The target was the histidine triad nucleotide-binding protein of Entamoeba histolytica.

Target (residues unprefixed): MADSCIFCKIAQKQIPSTIVYEDDEIFAFKDINPIAPIHILVIPKQHIASLNEITEENEAFIGKVLYKVSLIGKKECPEGYRVVNNIGEDAGQTVKHIHFHILGGKKLAWDKL

Starting antibody Fv (chains H: and L:, each numbered sequentially): VH: QVQLQESGPGLVKPSETLSLTCTVSGFSVSDGDWHWVRQAPGKGLEWLGVILISGSAYYNTPFTSRLTISVDTSKNQFSLKLSSVTAADTAVYYCARLRTKTGVHWGQGTLVTVSS VL: EIVLTQSPDFQSVTPKEKVTITCRASQSVSKLLHWYQQKPDQSPKLLIKHATTLESGIPSRFSGSGSGTDFTLTINSLEAEDAATYYCQQRFSVRSTFGQGTKLEIK

Co-folded model of the target and the binder:
């Protein structure tokens, strides 16, 4: 599963991306099909398929990911940003690797969910 | 104190469904993540699956088509059903609560033999 | 699937010696790696949680180290009662896994 995951390959730099931030646990890069002036994907380097796979055991780890989302979002979108995480087919998740969208750089309509 | 006890038939015929129940004492079954682990004679521990508080169950990949884990809140129990068993499914089966913050608890284990 | 590979599979040891058992994960599990001791006909017993934290009631001769992919269980002065099989377990993934086990015997 991890070997076939496009986001794992991006985090390992086997597939090129425009890197926004990187540390030992987190990889953040620009979406190639942005829907807002700022559209960044923040992923854990470790493969976790979705929030449905978060447990009491790994909750602290996902907390670290969200903390980094907040740092990146504040830096890139000082006037505000939206964080989106899609889970499952009805929510439009196509890559089964947790990714948080940071959307900003303009006013975001609430009715455009 | 949390206590876990496995129960069920000790002998199951090939091709039938192995069915086990874990009775939980000292804690609500609706509040925990519940695991099944097995150990074939002379072999290592093999994780089978978990059912989360959400009701979502996750299984070890080879077992995805044969294994079901479920919760019965009225009896404070969770269960395992393993279909289409063979001699390779002969093992000691453990139920467990594996939560580092609140404690790790294992049942005593129950031997299930698959034999004609 | 996160594969945990223990080394060695088996070790025959003299009392009072220092014993080191390793566990290598196929991908990072952070510090969500736990060590168990299992004696014949008994349920596994938790020794070390979160890679380094000694479980209550476990003798201080046991210690754990590591993070990410490489982990070590150390018994600083082996006692006869430590003859057992030792397992590492990761619970970073919702699909947990165990190492294949390391059996320690007393010479």
């Amino acid at each position: 599963m991890a070997d076939s995951c496009i986001f794992c390959k991006i985090a390992q730099k086997q597939i090129p991306s425009t890197i926004v931030y990187e540390d030992d646990e987190i990889f953040a890069f620009k979406d190639i099909n942005p829907i807002a002036p700022i559209h960044i994907l923040v992923i854990p380097k470790q493969h976790i398929a979705s929030l449905n796979e978060i447990t009491e055991e790994n909750e602290a780890f996902i907390g670290k990911v969200l903390y980094k989302v907040s740092l990146i979002g504040k830096k890139e979108c000082p006037e505000g940003y939206r964080v989106v995480n899609n889970i499952g087919e009805d929510a439009g998740q196509t890559v089964k690797h947790i990714h948080f969208h940071i959307l900003g750089g303009k006013k975001l309509a609430w009715d455009k969910l | 104190q949390v206590q876990l006890q496995e129960s069920g038939p000790g002998l199951v015929k090939p091709s039938e469904t192995l069915s086990l129940t874990c009775t939980v004492s000292g804690f609500s079954v609706s509040d925990g993540d519940w695991h099944w682990v097995r150990q074939a004679p002379g072999k290592g521990l093999e994780w089978l699956g978990v059912i989360l508080i959400s009701g979502s169950a996750y299984y070890n990949t080879p077992f995805t088509s044969r294994l079901t884990i479920s919760v019965d809140t009225s009896k404070n129990q969770f269960s395992l059903k393993l279909s289409s068993v063979t001699a390779a499914d002969t093992a000691v089966y453990y139920c467990a609560r594996l939560r580092t913050k609140t404690g790790v608890h294992w049942g005593q284990g129950t031997l299930v033999t698959v034999s004609s | 699937e996160i594969v945990l590979t223990q080394s060695p599979d088996f070790q025959s040891v003299t009392p009072k010696e220092k014993v080191t058992i390793t566990c290598r994960a196929s991908q990072s599990v952070s510090k969500l790696l736990h060590w168990y001791q299992q004696k014949p006909d008994q349920s596994p017993k938790l020794l070390i949680k979160h890679a380094t934290t000694l479980e209550s009631g476990i003798p201080s001769r046991f210690s754990g180290s590591g993070s990410g992919t490489d982990f070590t269980l150390t018994i600083n002065s082996l006692e006869a009662e430590d003859a057992a099989t030792y397992y590492c377990q990761q619970r970073f993934s919702v699909r947990s896994t165990f190492g294949q086990g390391t059996k320690l015997e007393i010479k």

All structures and outcomes below were predicted computationally, and no binding was measured.

The first variant was H:Y58H + L:V94L. H:Y58 hydrogen-bonded to the N52 backbone and lay against E53, while L:V94 contacted E53 and T55. Introduced into the starting design, the pair was a large setback for predicted binding. No reliable pose emerged, so the contacts could not show which substitution was responsible.

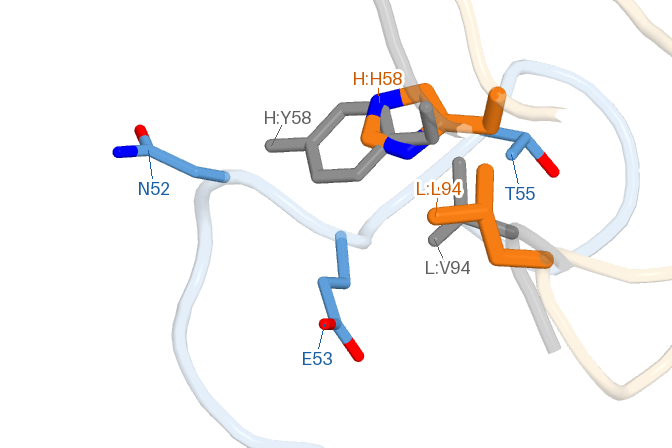
H:Y58H + L:V94L with target N52, E53 and T55, showing old side chains in gray, new ones in orange and target residues in blue. Dashes in these pictures mark polar contacts in a single prediction; the discussion ignores those that don't recur across predictions.

H:Y58T + H:L98K changed the same tyrosine and a CDR-H3 leucine that grazed E57. Modeling suggested that the binder lost much of its affinity. H:T58 only brushed E53, H:K98 stayed peripheral, and H:T100 traded its hydrogen bonds with E57 for contact with E56. Threonine was probably too short to reach N52, though the lysine may also have disturbed its loop.

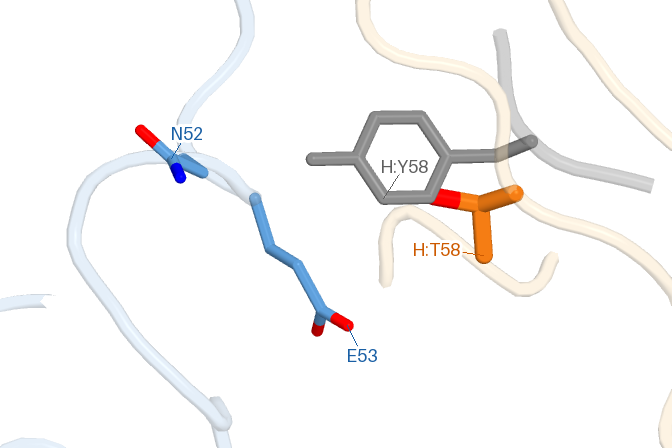
H:Y58T with target N52 and E53.

In H:T102K + L:H34F, the original threonine had no stable target contact and the histidine lay just within reach of E57. Per the model, the pair probably impaired recognition. H:K102 stayed free and L:F34 remained marginal, so the contacts offered no clear explanation.

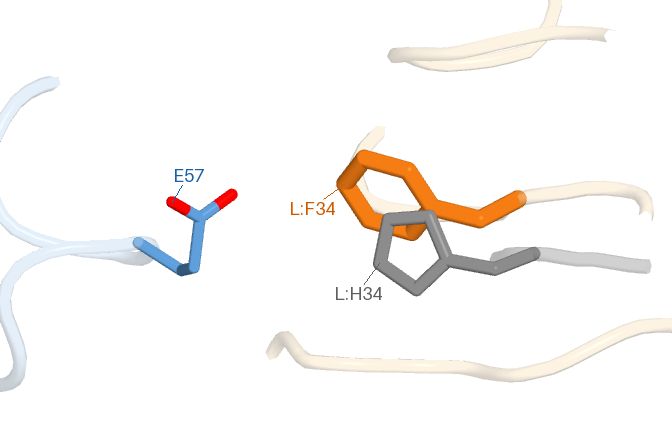
L:H34F with target E57.

H:R99S + H:K101Y replaced an arginine salt-bridged to E56 and a lysine without a regular partner. This form was predicted to grip the target about as tightly as the running best. H:S99 still touched E56, and H:Y101 rested on E57, which gained a hydrogen bond from L:H34 but lost its salt bridge to L:R91. Gains and losses may have canceled, and the starting design was retained.

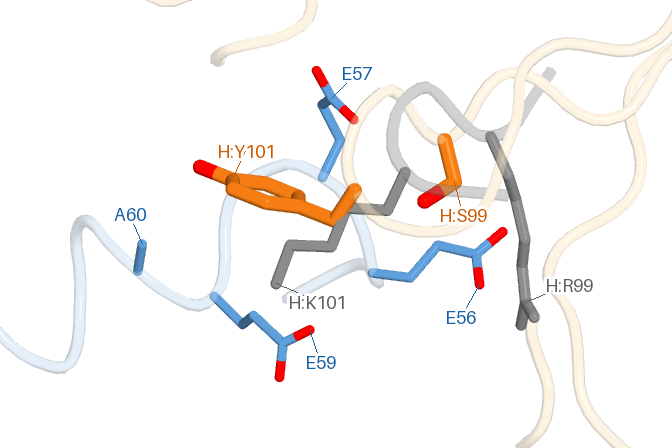
H:R99S + H:K101Y with target E56, E57, E59 and A60.

H:L52N + L:Q27H altered a CDR-H2 leucine resting on T55 and a CDR-L1 glutamine that skimmed A2, Q46 and H47. The variant was a weaker predicted binder than the running best. H:N52 made no lasting contact, L:H27 grazed only A2, and H:Y58 came away from E53. Losing the nonpolar cover over T55 was a plausible cause.

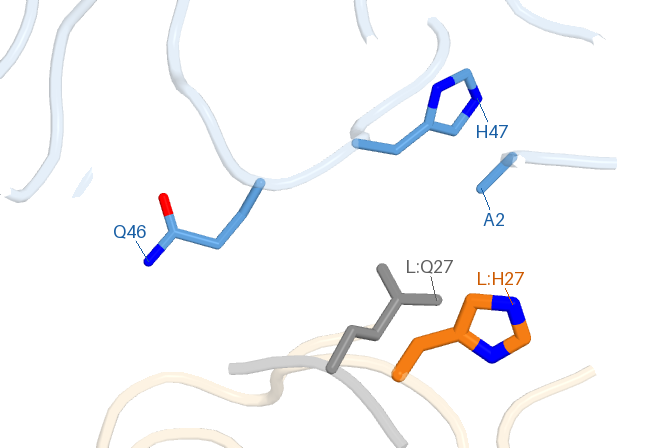
L:Q27H with target A2, Q46 and H47.

H:T102R + L:R91S replaced the unengaged CDR-H3 threonine and the CDR-L3 arginine salt-bridged to E57. Introduced together, they improved predicted binding and gave a new running best. L:S91 hydrogen-bonded to E57 and H:T100 settled against the same glutamate, while H:R102 had no steady partner. A small hydroxyl side chain may have accommodated E57 better than bulky arginine, although neither substitution was tested alone.

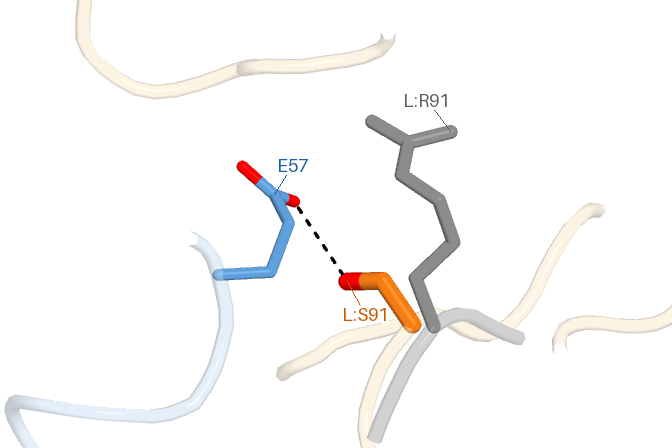
L:R91S with target E57.

Next came H:D33R + L:V94N. H:D33, in CDR-H1, held E56 through backbone-mediated hydrogen bonds despite their like charges, and L:V94 sat against E53 and T55. Modeling suggested a large loss of affinity, and the binder could not be placed with confidence. Arginine's bulk or the loss of valine's nonpolar surface might have outweighed any charge attraction.

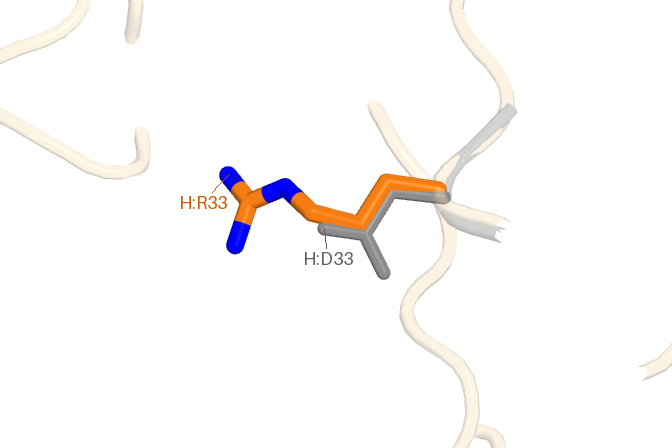
H:D33R, with the old binder superimposed on the new pose.

H:K101V + L:L32W changed a lysine at the edge of E57 and a CDR-L1 leucine lying against N58. Computed binding went down sharply. L:W32 spread across Q46, E57, N58 and F61, but the binder shifted, breaking the hydrogen bonds from H:Y58 to N52 and from L:F92 to N58. Tryptophan was probably too large for the original fit.

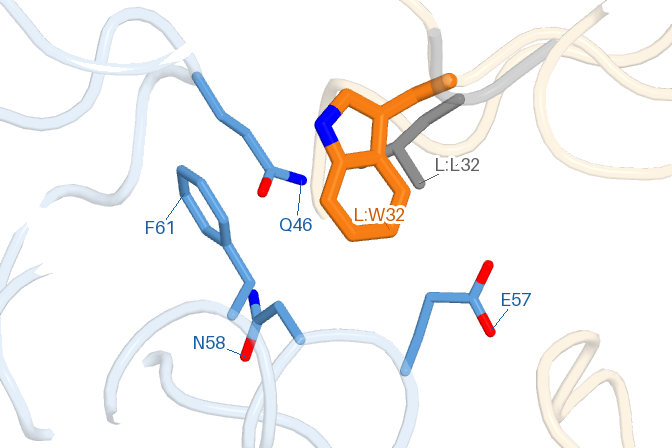
L:L32W with target Q46, E57, N58 and F61, the old binder overlaid on the new pose.

H:Y58H + L:H34E revisited the tyrosine at N52 and E53, along with a histidine that now hydrogen-bonded to E57. Per the model, the pair impaired recognition. H:H58 kept the N52 bond but lost contact with E53. L:E34 put a negative charge beside E57, whose bond to L:S91 disappeared. Repulsion and reduced packing could both have contributed.

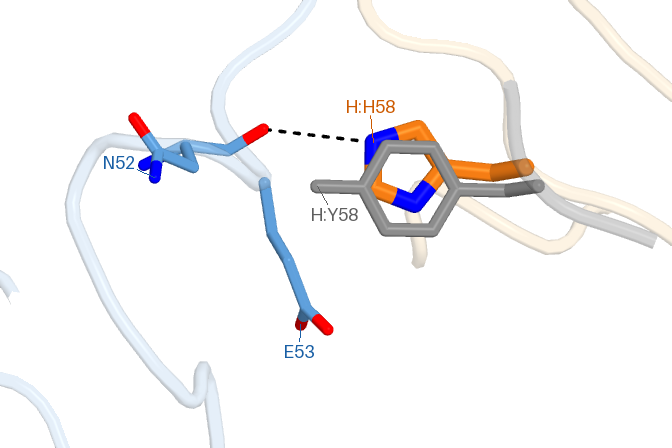
H:Y58H with target N52 and E53.

H:D33E + L:V94L lengthened both the aspartate bonded to E56 and the valine touching E53 and T55. This form was predicted to grip far less tightly. H:E33 moved to T55, L:L94 kept only E53, and H:K101 gained bonds to E56 and E59. However, H:L52 left T55, H:Y58 lost its N52 bond, and H:R97 lost a salt bridge to E56. Even conservative extensions seemed to crowd this region.

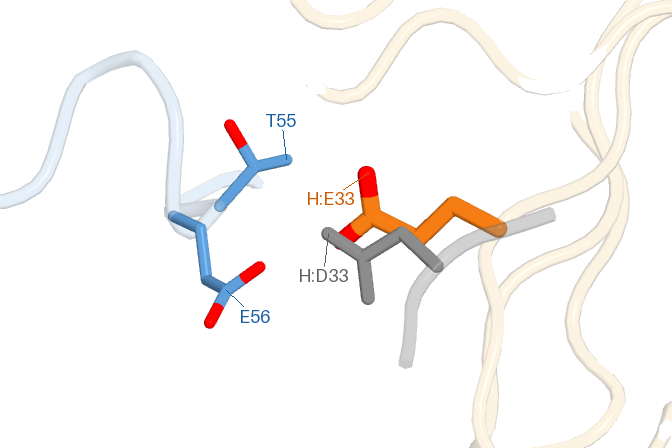
H:D33E with target T55 and E56.

H:I53R + H:R99S replaced a CDR-H2 isoleucine with no regular contact and the arginine paired with E56. The variant was a slightly stronger predicted binder and became the running best. H:R53 took over the salt bridge, leaving H:S99 marginal, and H:K101 engaged E59 and the E56 backbone. H:D33 lost both its hydrogen bonds and its like-charge proximity to E56. Since H:R99S had appeared in a neutral pair, position 53 may simply have been a somewhat better place for the positive charge.

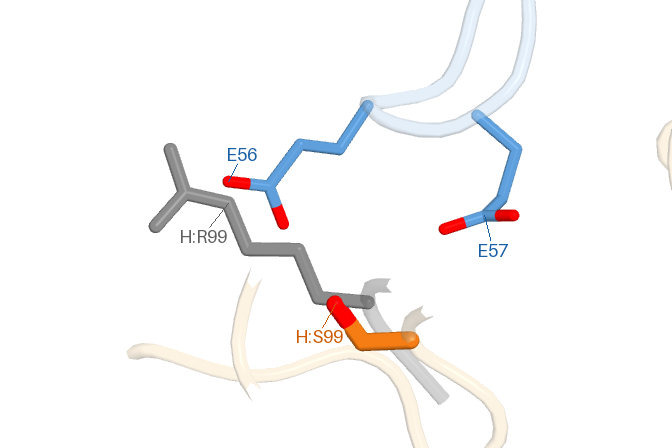
H:R99S with target E56 and E57.

H:K101W + L:F92R removed that newly engaged lysine and a phenylalanine that lay against Q46, I48 and F61 while its backbone bonded to N58. The pair was a setback for predicted binding. The pose moved, H:W101 turned to E57, L:R92 retained only Q46, and E56 lost salt bridges with H:R53 and with H:R102, which had reached it in the running best. Arginine likely suited the hydrophobic patch poorly, and tryptophan could not replace the charge pairing with E59.

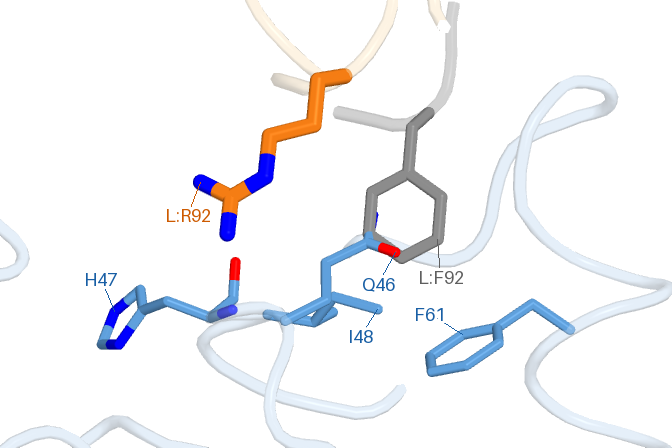
L:F92R with target Q46, H47, I48 and F61.

H:D31G + L:S30H changed a CDR-H1 aspartate without steady contacts and a CDR-L1 serine that brushed E25 and K64. Modeling suggested that the binder gained affinity, and both substitutions were carried forward. L:H30 lay against E25 and F61 and hydrogen-bonded to Q46, as did L:Q27 and the L:S28 backbone, although L:F92 lost I48. The polar ring probably filled space that serine had left open. H:G31 made no stable contact, but removing a negative charge may also have helped against this acidic site.

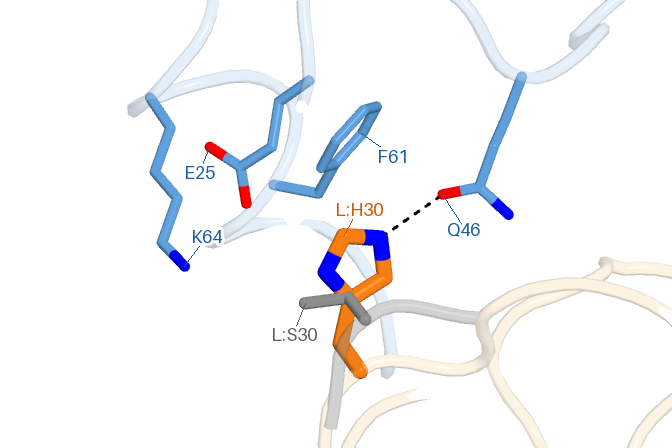
L:S30H with target E25, Q46, F61 and K64.

H:S99M + L:R95Q replaced a serine on the fringe of E56 and E57 and a CDR-L3 arginine salt-bridged to E53. Predicted binding stayed about level, so the running best stood. H:M99 remained peripheral and L:Q95 had no steady partner. L:F92 gained packing with N58, while L:H30 left E25 and L:V94 left T55. The E53 salt bridge appeared dispensable in this setting.

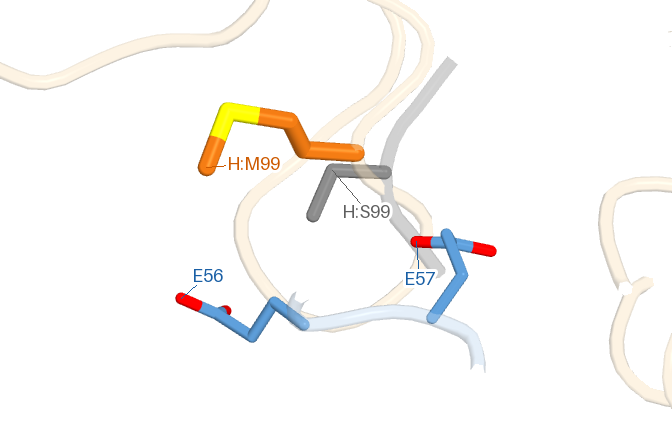
H:S99M with target E56 and E57.

The overall best design carried H:D31G + H:I53R + H:R99S + H:T102R + L:S30H + L:R91S. It was predicted to bind far better than the start, with a confidently modeled interface.

Final design: VH: QVQLQESGPGLVKPSETLSLTCTVSGFSVSGGDWHWVRQAPGKGLEWLGVILRSGSAYYNTPFTSRLTISVDTSKNQFSLKLSSVTAADTAVYYCARLSTKRGVHWGQGTLVTVSS VL: EIVLTQSPDFQSVTPKEKVTITCRASQSVHKLLHWYQQKPDQSPKLLIKHATTLESGIPSRFSGSGSGTDFTLTINSLEAEDAATYYCQQSFSVRSTFGQGTKLEIK

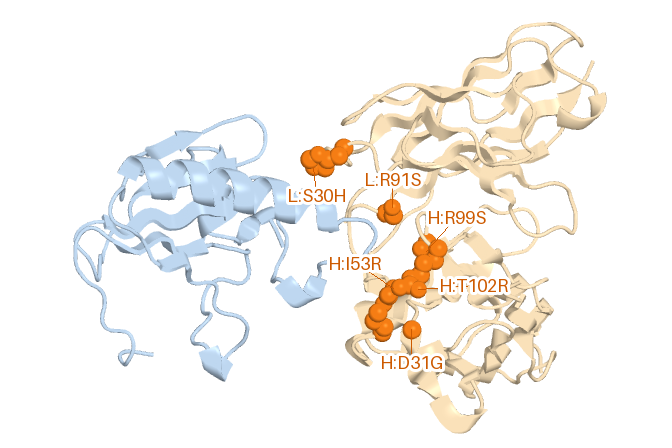
The whole final complex, with the target pale blue, the binder pale orange and side chains differing from the start as orange spheres.

The predictions favored a binder that met the target's acidic residues in different ways. E56 and E59 took positive side chains, from H:R53, H:R102 and H:K101, whereas E57 took small hydrogen-bonding ones, H:T100 and L:S91. Around Q46 and F61, the model favored rings: polar L:H30 and hydrophobic L:F92. It also favored keeping H:Y58 at N52 and E53, and modest aliphatic side chains at H:L52, L:V94 and L:L32 over T55 and N58. Positions H:99 and L:95 appeared tolerant.

Because substitutions always came in pairs, the warnings for individual positions remained inferences. The predictions argued against replacing H:Y58 or L:V94, enlarging H:D33 or L:L32, making H:L52 or L:F92 polar, and placing an acid at L:34 beside E57.